Scientist: How does an antibody grip a site made mostly of polar side chains and exposed backbone, where each hydrogen bond competes with water? The target is a YdhG-like domain-containing protein from Pseudoalteromonas, and the binder is an Fv.

The target sequence is MSLKTQANQITLVECLHNVETKREDEAKTLLALFTKVTNEQAVVWGKDIIGFGHYTYKHNSGSSEKWPLTGFSPRKTKLCIYIMPGFEDETIKTLLNQLGKHSLGKSCLYITNLAKVDLTILAQIITRSLNIMQQRYPQL

The starting Fv is VH: QVQLVQSGAEVKKPGASVKVSCKAFGYTLTRFPIHWVRQAPGQGLEWVGWINPDTGETNYAQKFQGRVTMTRDTSISTAYMELSRLRSDDTAVYYCARRGKGRKSGIIWGQGTMVTVSS VL: DIQMTQSPSSVSASVGDRVTIACRASESIDDELNWYQQRPGKAPQLLIYAAGNLVSGVPSRFSGSGSGTDFTLTINSLQPEDFATYYCQQNLNGTVTFGGGTKLEIK

Predicted structure:
Amino acid sequence: MSLKTQANQITLVECLHNVETKREDEAKTLLALFTKVTNEQAVVWGKDIIGFGHYTYKHNSGSSEKWPLTGFSPRKTKLCIYIMPGFEDETIKTLLNQLGKHSLGKSCLYITNLAKVDLTILAQIITRSLNIMQQRYPQL
Amino acid sequence: QVQLVQSGAEVKKPGASVKVSCKAFGYTLTRFPIHWVRQAPGQGLEWVGWINPDTGETNYAQKFQGRVTMTRDTSISTAYMELSRLRSDDTAVYYCARRGKGRKSGIIWGQGTMVTVSS
Amino acid sequence: DIQMTQSPSSVSASVGDRVTIACRASESIDDELNWYQQRPGKAPQLLIYAAGNLVSGVPSRFSGSGSGTDFTLTINSLQPEDFATYYCQQNLNGTVTFGGGTKLEIK
């Protein structure tokens, strides 16, 4: 994420107001799914990233940056699921084979129709992603 | 029900080693880091370190570098902390802990293991 | 190493009082500051994470504030169960340091 992408620039209500009607039910479904899986409160990053949790790391320079642990963006043509570890993990690869219709970017799992994916498998992918991130950035 | 259960109290002589176990119930051990925290009688909390049970990676407080070793055995869902070259000021209750699912769930603590170092 | 300095080391107060406890980090930890309550003979309990967020079930009379190096725990209208020792704790970049503790005693 760039220095311009920060938490709490707009509220969840404001962010959801901009979601297209087609995506409203899918956004509600993902919000509930992420909230249950993460047990975190949703926070908007930038204008369209609905994030769950965060971590902070300190650069060698002394500056700090915050990043969401995971989240989603209900965009016009697709849902973007943020899987911060990427997709090299063998467990995530296995789950992706069972997920249903999707495509992949660098750290994004793209879904054009939520009805064509298995939500139980999606929850397991998000859970595995969180476990990896929480171990990379342990918090007590 | 998620629970961490520790081994029983130990009495050791200076110079010996102690190995405390922490068995995980109700979840898969590899899913969360295990932290070790100690507290000497009447004193404050002191972080010893953590282990990533998935990879075995560890991070120790500088004070314990060279004396502490954290390991795990995933086949029996158990993490370990071993402290060597014990001194009387190592007398403390030693806790294992993991963070709850999501930060608002708090922390799951083991019941503590009293280690007494005396001649 | 990030050092955490807690003040005061002890405070004597009455039920109903407002108490403020300070914690200072030796370098910026942004908001990566937790507060714990420990009653005698018990394991510590997390009260506040990320400087100002209450853990589930913690009474609203507890609040936290601060960012960077200076942090405050405030207890409004003390209750009998609040007489305990309080610790701050930083968790930046995978390391953990506790403050020295503040013992809150009944006057």
């Amino acid at each position: 994420m760039s220095l311009k992408t920060q938490a709490n620039q707009i509220t969840l209500v404001e962010c959801l107001h901009n979601v297209e009607t087609k995506r409203e039910d899918e956004a509600k479904t993902l919000l509930a799914l992420f909230t249950k899986v993460t047990n975190e409160q949703a926070v908007v990053w930038g204008k369209d990233i609905i994030g769950f949790g965060h971590y902070t790391y300190k650069h060698n320079s002394g500056s700090s940056e915050k990043w969401p642990l995971t989240g989603f963006s209900p965009r016009k043509t697709k849902l973007c699921i943020y899987i911060m570890p990427g997709f090299e993990d063998e467990t995530i690869k296995t789950l992706l084979n069972q997920l249903g219709k999707h495509s992949l970017g660098k750290s994004c799992l793209y879904i054009t129709n939520l009805a064509k994916v298995d939500l139980t498998i999606l929850a397991q992918i998000i859970t595995r992603s969180l476990n990896i991130m929480q171990q990379r950035y342990p918090q007590l | 029900q998620v629970q961490l259960v520790q081994s029983g109290a130990e009495v050791k002589k200076p110079g010996a080693s102690v190995k405390v176990s922490c068995k995980a119930f109700g979840y898969t051990l590899t899913r969360f880091p295990i932290h070790w925290v100690r507290q000497a009688p009447g004193q404050g909390l002191e972080w010893v370190g953590w282990i990533n049970p998935d990879t075995g990676e560890t991070n120790y407080a500088q004070k314990f570098q060279g004396r502490v070793t954290m390991t795990r055995d995933t086949s029996i869902s158990t993490a370990y902390m071993e402290l060597s070259r014990l001194r009387s000021d190592d007398t403390a209750v030693y806790y294992c802990a993991r963070r709850g699912k999501g930060r608002k769930s708090g922390i799951i603590w083991g019941q503590g293991t009293m280690v007494t170092v005396s001649s | 190493d990030i050092q955490m300095t807690q003040s005061p080391s002890s405070v004597s107060a009455s039920v109903g009082d407002r108490v403020t406890i300070a914690c200072r980090a030796s370098e910026s930890i942004d908001d990566e500051l937790n507060w714990y309550q420990q009653r005698p003979g018990k394991a510590p309990q997390l009260l506040i994470y990320a400087a100002g967020n209450l853990v589930s079930g913690v009474p609203s009379r507890f609040s936290g504030s601060g960012s960077g190096t200076d942090f405050t725990l405030t207890i409004n209208s003390l209750q009998p169960e609040d007489f305990a020792t309080y610790y701050c704790q930083q968790n930046l970049n995978g390391t953990v340091t506790f403050g020295g503790g503040t013992k809150l005693e009944i006057k």

Colleague: All structures and binding outcomes here are computational predictions, not assay results. Numbering is sequential along each chain. H: and L: mark the binder's heavy and light chains, and unprefixed residues belong to the target. Each variant is built on and compared with the incumbent, the best design so far.

Scientist: How does H:G102N alter the interaction?

Colleague: It is predicted to diminish it greatly, so the starting design stays. In CDR-H3, the glycine makes a backbone-to-backbone hydrogen bond with T38. Asparagine bonds to the N39 backbone instead, while H:K101 loses hydrogen bonds to V37 and N39, and H:R99 comes off L140. The loop probably needs glycine's small size or backbone freedom.

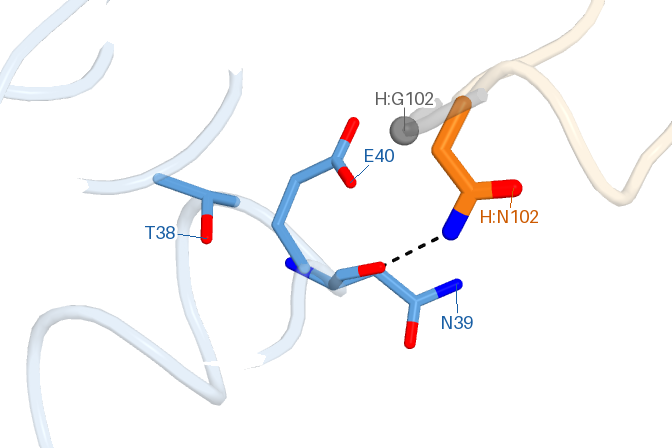
H:G102N beside T38, N39 and E40, with the old side chain gray, the new one orange and target residues blue. Dashes in these pictures mark polar contacts in a single prediction; only those that persist from model to model count as bonds in the text.

Scientist: Would you call H:A97L a stronger or weaker binder?

Colleague: Neither, by prediction, so alanine remains. At the base of CDR-H3, alanine only grazes the target's terminal L140. Leucine rests against it, as L:N91 now does, and L:E32 gains a hydrogen bond to Q139. The contacts do not explain why this brings no benefit.

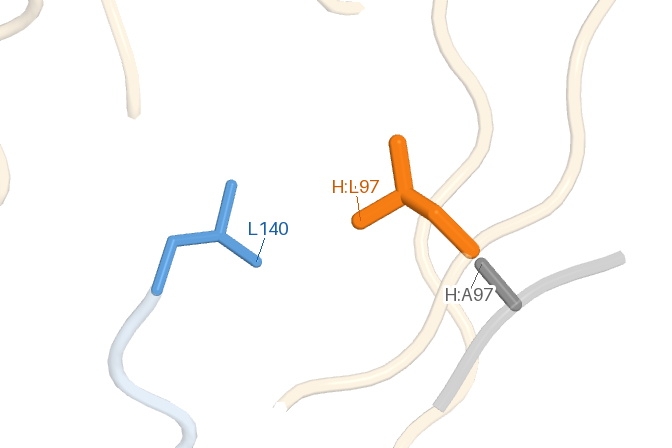
H:A97L beside target L140.

Scientist: Would ordering H:R31N give me a better binder?

Colleague: Yes, a better one is predicted, and it becomes the incumbent. This CDR-H1 arginine lies against N131 and bonds to Q135 through its backbone. Asparagine gives up that bond, keeps the packing and hydrogen-bonds to N131. The benefit may owe less to the new bond than to removing a long, positive side chain near R128.

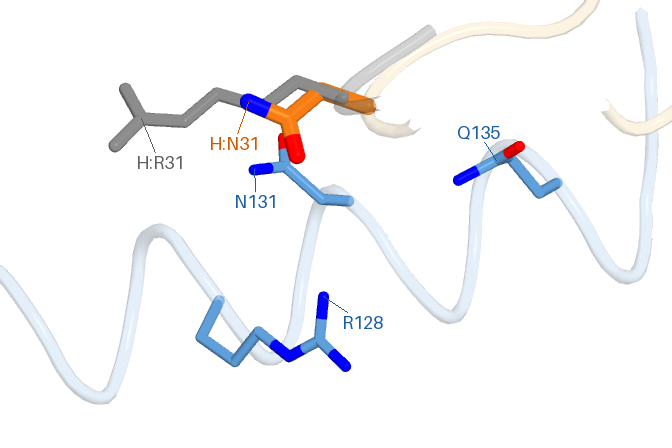
H:R31N beside target R128, N131 and Q135.

Scientist: Does H:R103P weaken or strengthen the association?

Colleague: It weakens it greatly in the model, so arginine stays. This CDR-H3 residue meets E40 through packing, a salt bridge and a backbone hydrogen bond, and also bonds to H54. Proline keeps only the packing. H:K101 and H:K104 lose contacts with N39, although the H:K101 backbone gains a bond to Q134. Proline's lack of a backbone NH to donate is a likely cause.

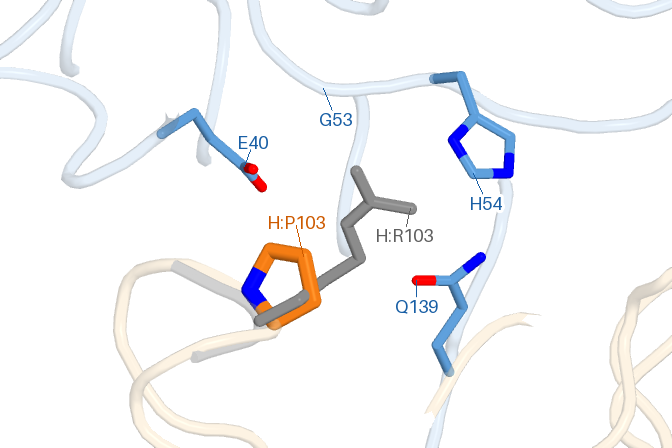
H:R103P beside target E40, G53, H54 and Q139.

Scientist: Is H:I107V likely to reinforce the interaction?

Colleague: Yes, reinforcement is predicted, and valine is carried forward. Both side chains touch L140 from CDR-H3. With valine, H:H35 bonds to the Q139 backbone, L:Y36 bonds to the L140 backbone and H:R99 meets Q139, though H:S105 loses its bond to N39. Having one carbon fewer may let the target's tail settle between the two chains.

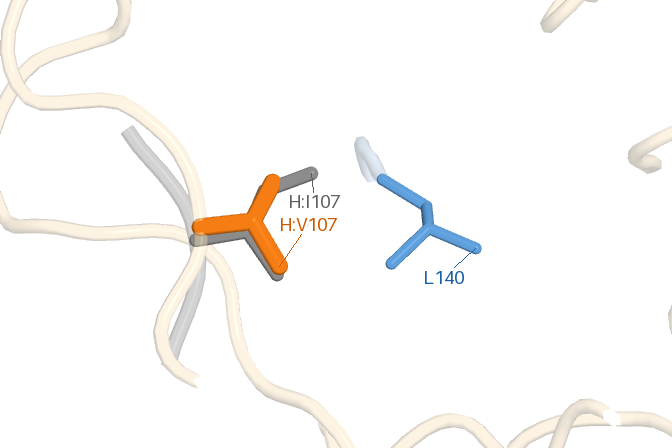
H:I107V beside target L140.

Scientist: Does H:R103Y improve complementarity?

Colleague: No, computed binding is about unchanged, and the incumbent stands. The arginine now contacts Q139 and has no salt bridge to E40. Tyrosine lies against Q139 and H54 and bonds to the H54 backbone, with mixed gains and losses elsewhere. Both residues bond to E40 through their own backbone, which suggests that this bond matters more than charge.

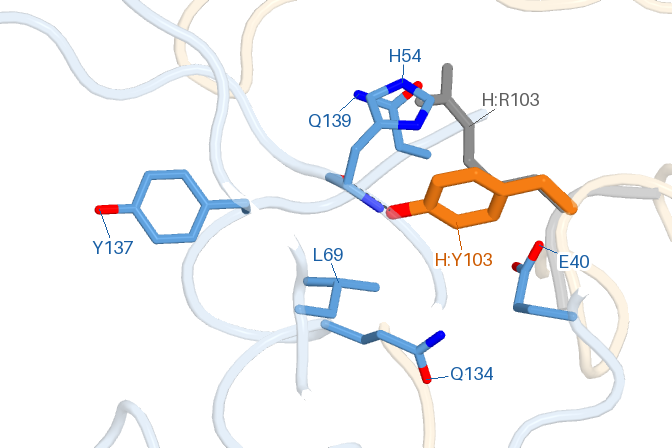
H:R103Y beside target residues including E40, H54 and Q139.

Scientist: What does H:P53T do to the interaction?

Colleague: It enhances the predicted interaction, and the replacement joins the incumbent. The CDR-H2 proline hardly reaches Q135, whereas threonine hydrogen-bonds to it through both backbone and side chain. H:S105 also regains its bond to N39. A backbone NH and a hydroxyl, both absent from proline, plausibly suit the glutamine's amide.

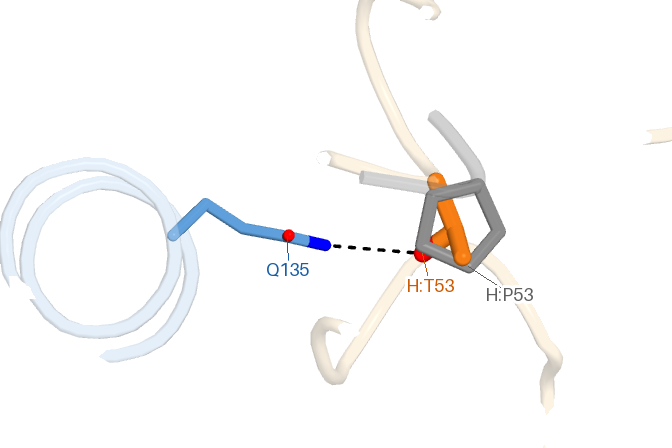
H:P53T beside target Q135.

Scientist: With L:S28G, is the binder stronger or weaker?

Colleague: Neither; it is modelled as comparable, and serine stays. This CDR-L1 position bonds to K58 through its backbone, which glycine does too, so the hydroxyl seems dispensable.

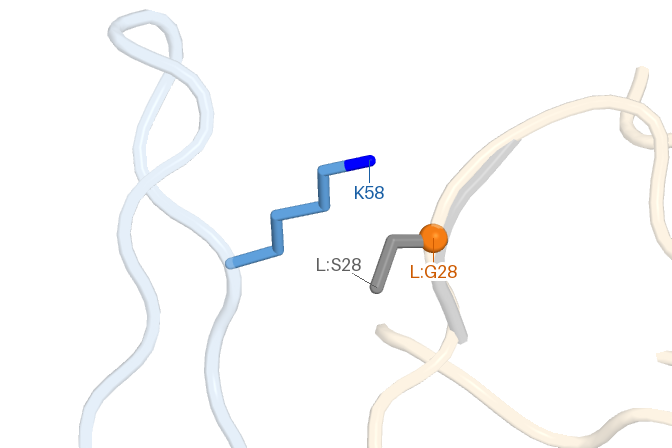
L:S28G beside target K58.

Scientist: Would I get a better binder by ordering L:N93S?

Colleague: No, an equivalent one is expected, so asparagine remains. From CDR-L3 it skims T56, Y57 and K58, while serine skims only K58. L:E32 trades packing against T56 for a hydrogen bond to H54, and H:R99 leaves Q139. Such a glancing position probably contributes little.

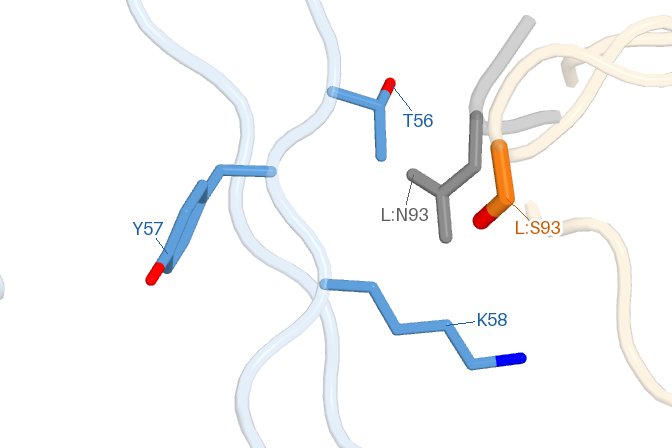
L:N93S beside target T56, Y57 and K58.

Scientist: Is the association weakened or strengthened by H:N52F?

Colleague: Weakened, according to the prediction, so the variant is dropped. In CDR-H2, asparagine sits against Q135. Phenylalanine touches both Q135 and P138, but the H:T53 backbone bond to Q135 disappears, as does the bond from H:S105 to N39. The bulky ring may disturb its neighbour's hydrogen-bond geometry.

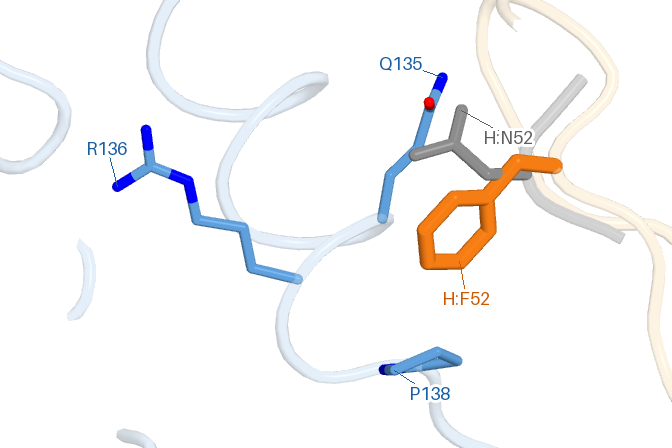
H:N52F beside target Q135, R136 and P138.

Scientist: Should I expect H:R103K to reinforce the interaction?

Colleague: No, it is predicted to leave it much as is, and arginine is retained. Lysine reproduces the incumbent's backbone bond to E40 and hydrogen bond to H54. L:E32 gains a salt bridge with K66, while H:K101 loses its bond to K36 and H:K104 its packing against N39. Again, the backbone appears more important than the side chain.

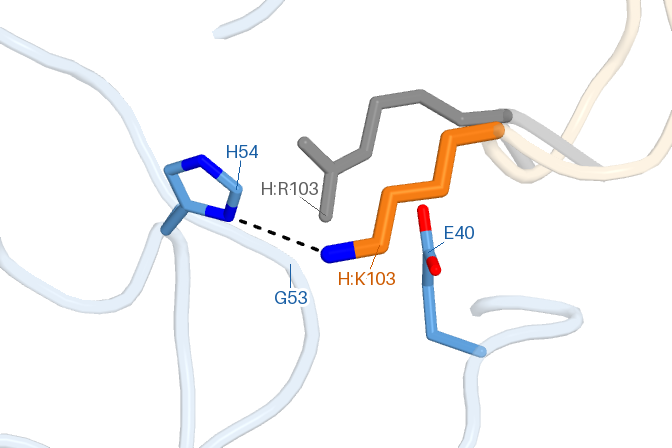
H:R103K beside target E40, G53 and H54.

Scientist: Does H:N31F make the surfaces fit better?

Colleague: No, modelled binding is about the same, so asparagine stays. Phenylalanine rests on N131 without the hydrogen bond, and neighbouring H:F32 now touches Q134. Either packing compensates, or what matters here is simply being rid of arginine.

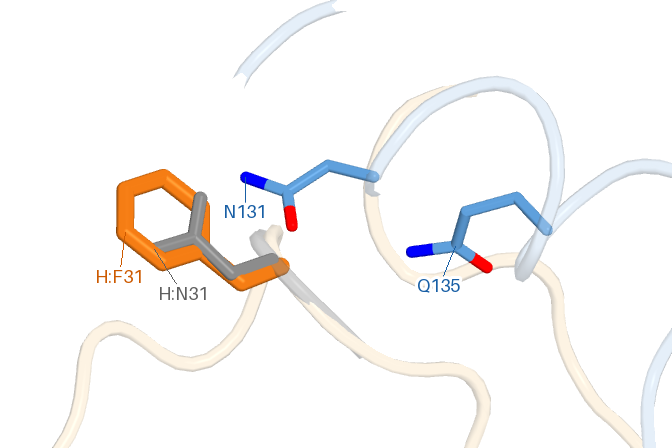
H:N31F beside target N131 and Q135.

Scientist: How does H:D54E change the interaction?

Colleague: It leaves the computed interaction essentially unaltered, and aspartate remains. Either acid forms a salt bridge from CDR-H2 to R128, so charge seems to count more than length. Added packing of H:R103 against E40 and L:N93 against K58 makes no evident difference.

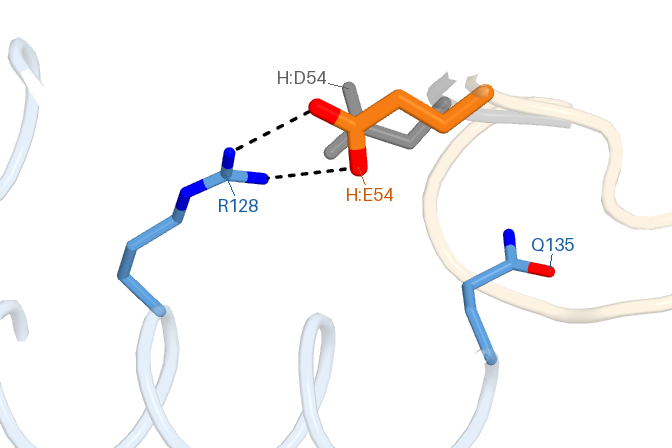
H:D54E beside target R128 and Q135.

Scientist: Would L:S28F make a stronger or weaker binder?

Colleague: Neither; predicted strength is comparable, and serine is kept. The backbone bond to K58 persists and the ring adds no contact, consistent with the glycine variant.

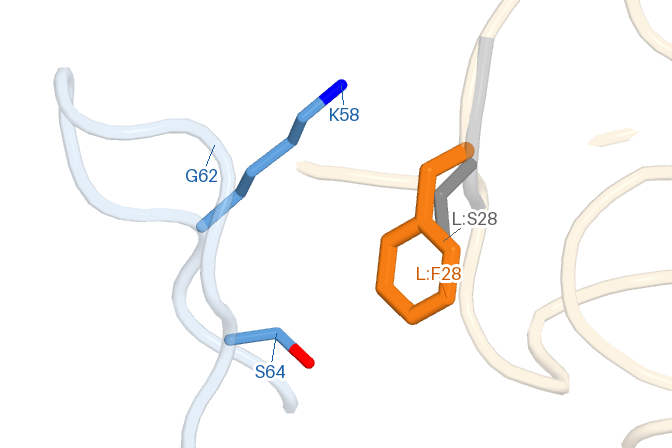
L:S28F beside target K58, G62 and S64.

Scientist: If I order H:W50V, do I get a better binder?

Colleague: No, the prediction is for an equivalent one, so tryptophan stays. Both residues lean on P138 from CDR-H2, suggesting that a small nonpolar surface is enough to meet the proline ring.

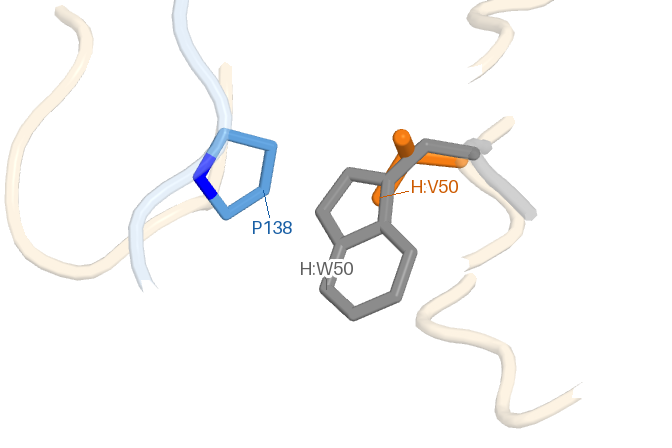
H:W50V beside target P138.

Scientist: Which design is best overall?

Colleague: The one carrying H:R31N, H:P53T and H:I107V. It is predicted to bind far better than the start, and its interface is modelled with confidence.

Its sequence is VH: QVQLVQSGAEVKKPGASVKVSCKAFGYTLTNFPIHWVRQAPGQGLEWVGWINTDTGETNYAQKFQGRVTMTRDTSISTAYMELSRLRSDDTAVYYCARRGKGRKSGVIWGQGTMVTVSS VL: DIQMTQSPSSVSASVGDRVTIACRASESIDDELNWYQQRPGKAPQLLIYAAGNLVSGVPSRFSGSGSGTDFTLTINSLQPEDFATYYCQQNLNGTVTFGGGTKLEIK

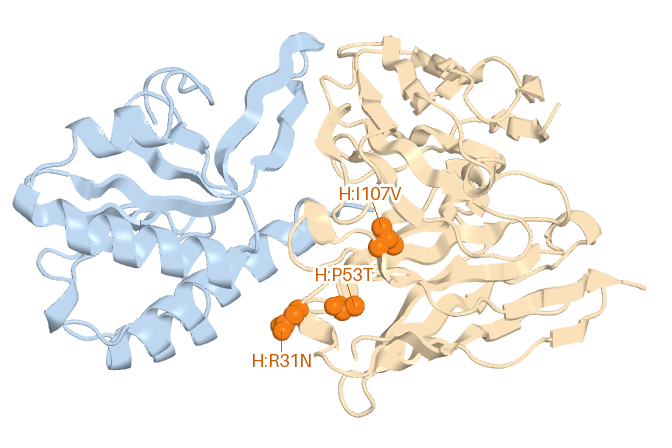
The final complex, with the target pale blue, the binder pale orange and side chains that differ from the start as orange spheres.

Scientist: So what does this target want from a binder?

Colleague: The predictions favor enclosing its tail, P138 to L140, between the chains. Compact nonpolar H:V107 and L:V96 meet the leucine, while H:H35, L:N34, L:Y36, L:Q89 and L:N91 hydrogen-bond to the tail's backbone. Along the helix bearing R128, N131 and Q135, they favor asparagine or phenylalanine over arginine at H:31, and small polar residues at H:52 and H:53. Either acid serves at H:54.

In CDR-H3, they favor glycine at H:102 and a residue at H:103 whose backbone can bond to E40, as arginine, lysine and tyrosine all do. The acids L:E27, L:D30 and L:D31 pair with K58 and K66, though no variant tests them. Extra bulk earns nothing at H:97 or L:28. The replacements to avoid are those predicted to cost backbone hydrogen bonds and binding together: asparagine at H:102, proline at H:103 and phenylalanine at H:52.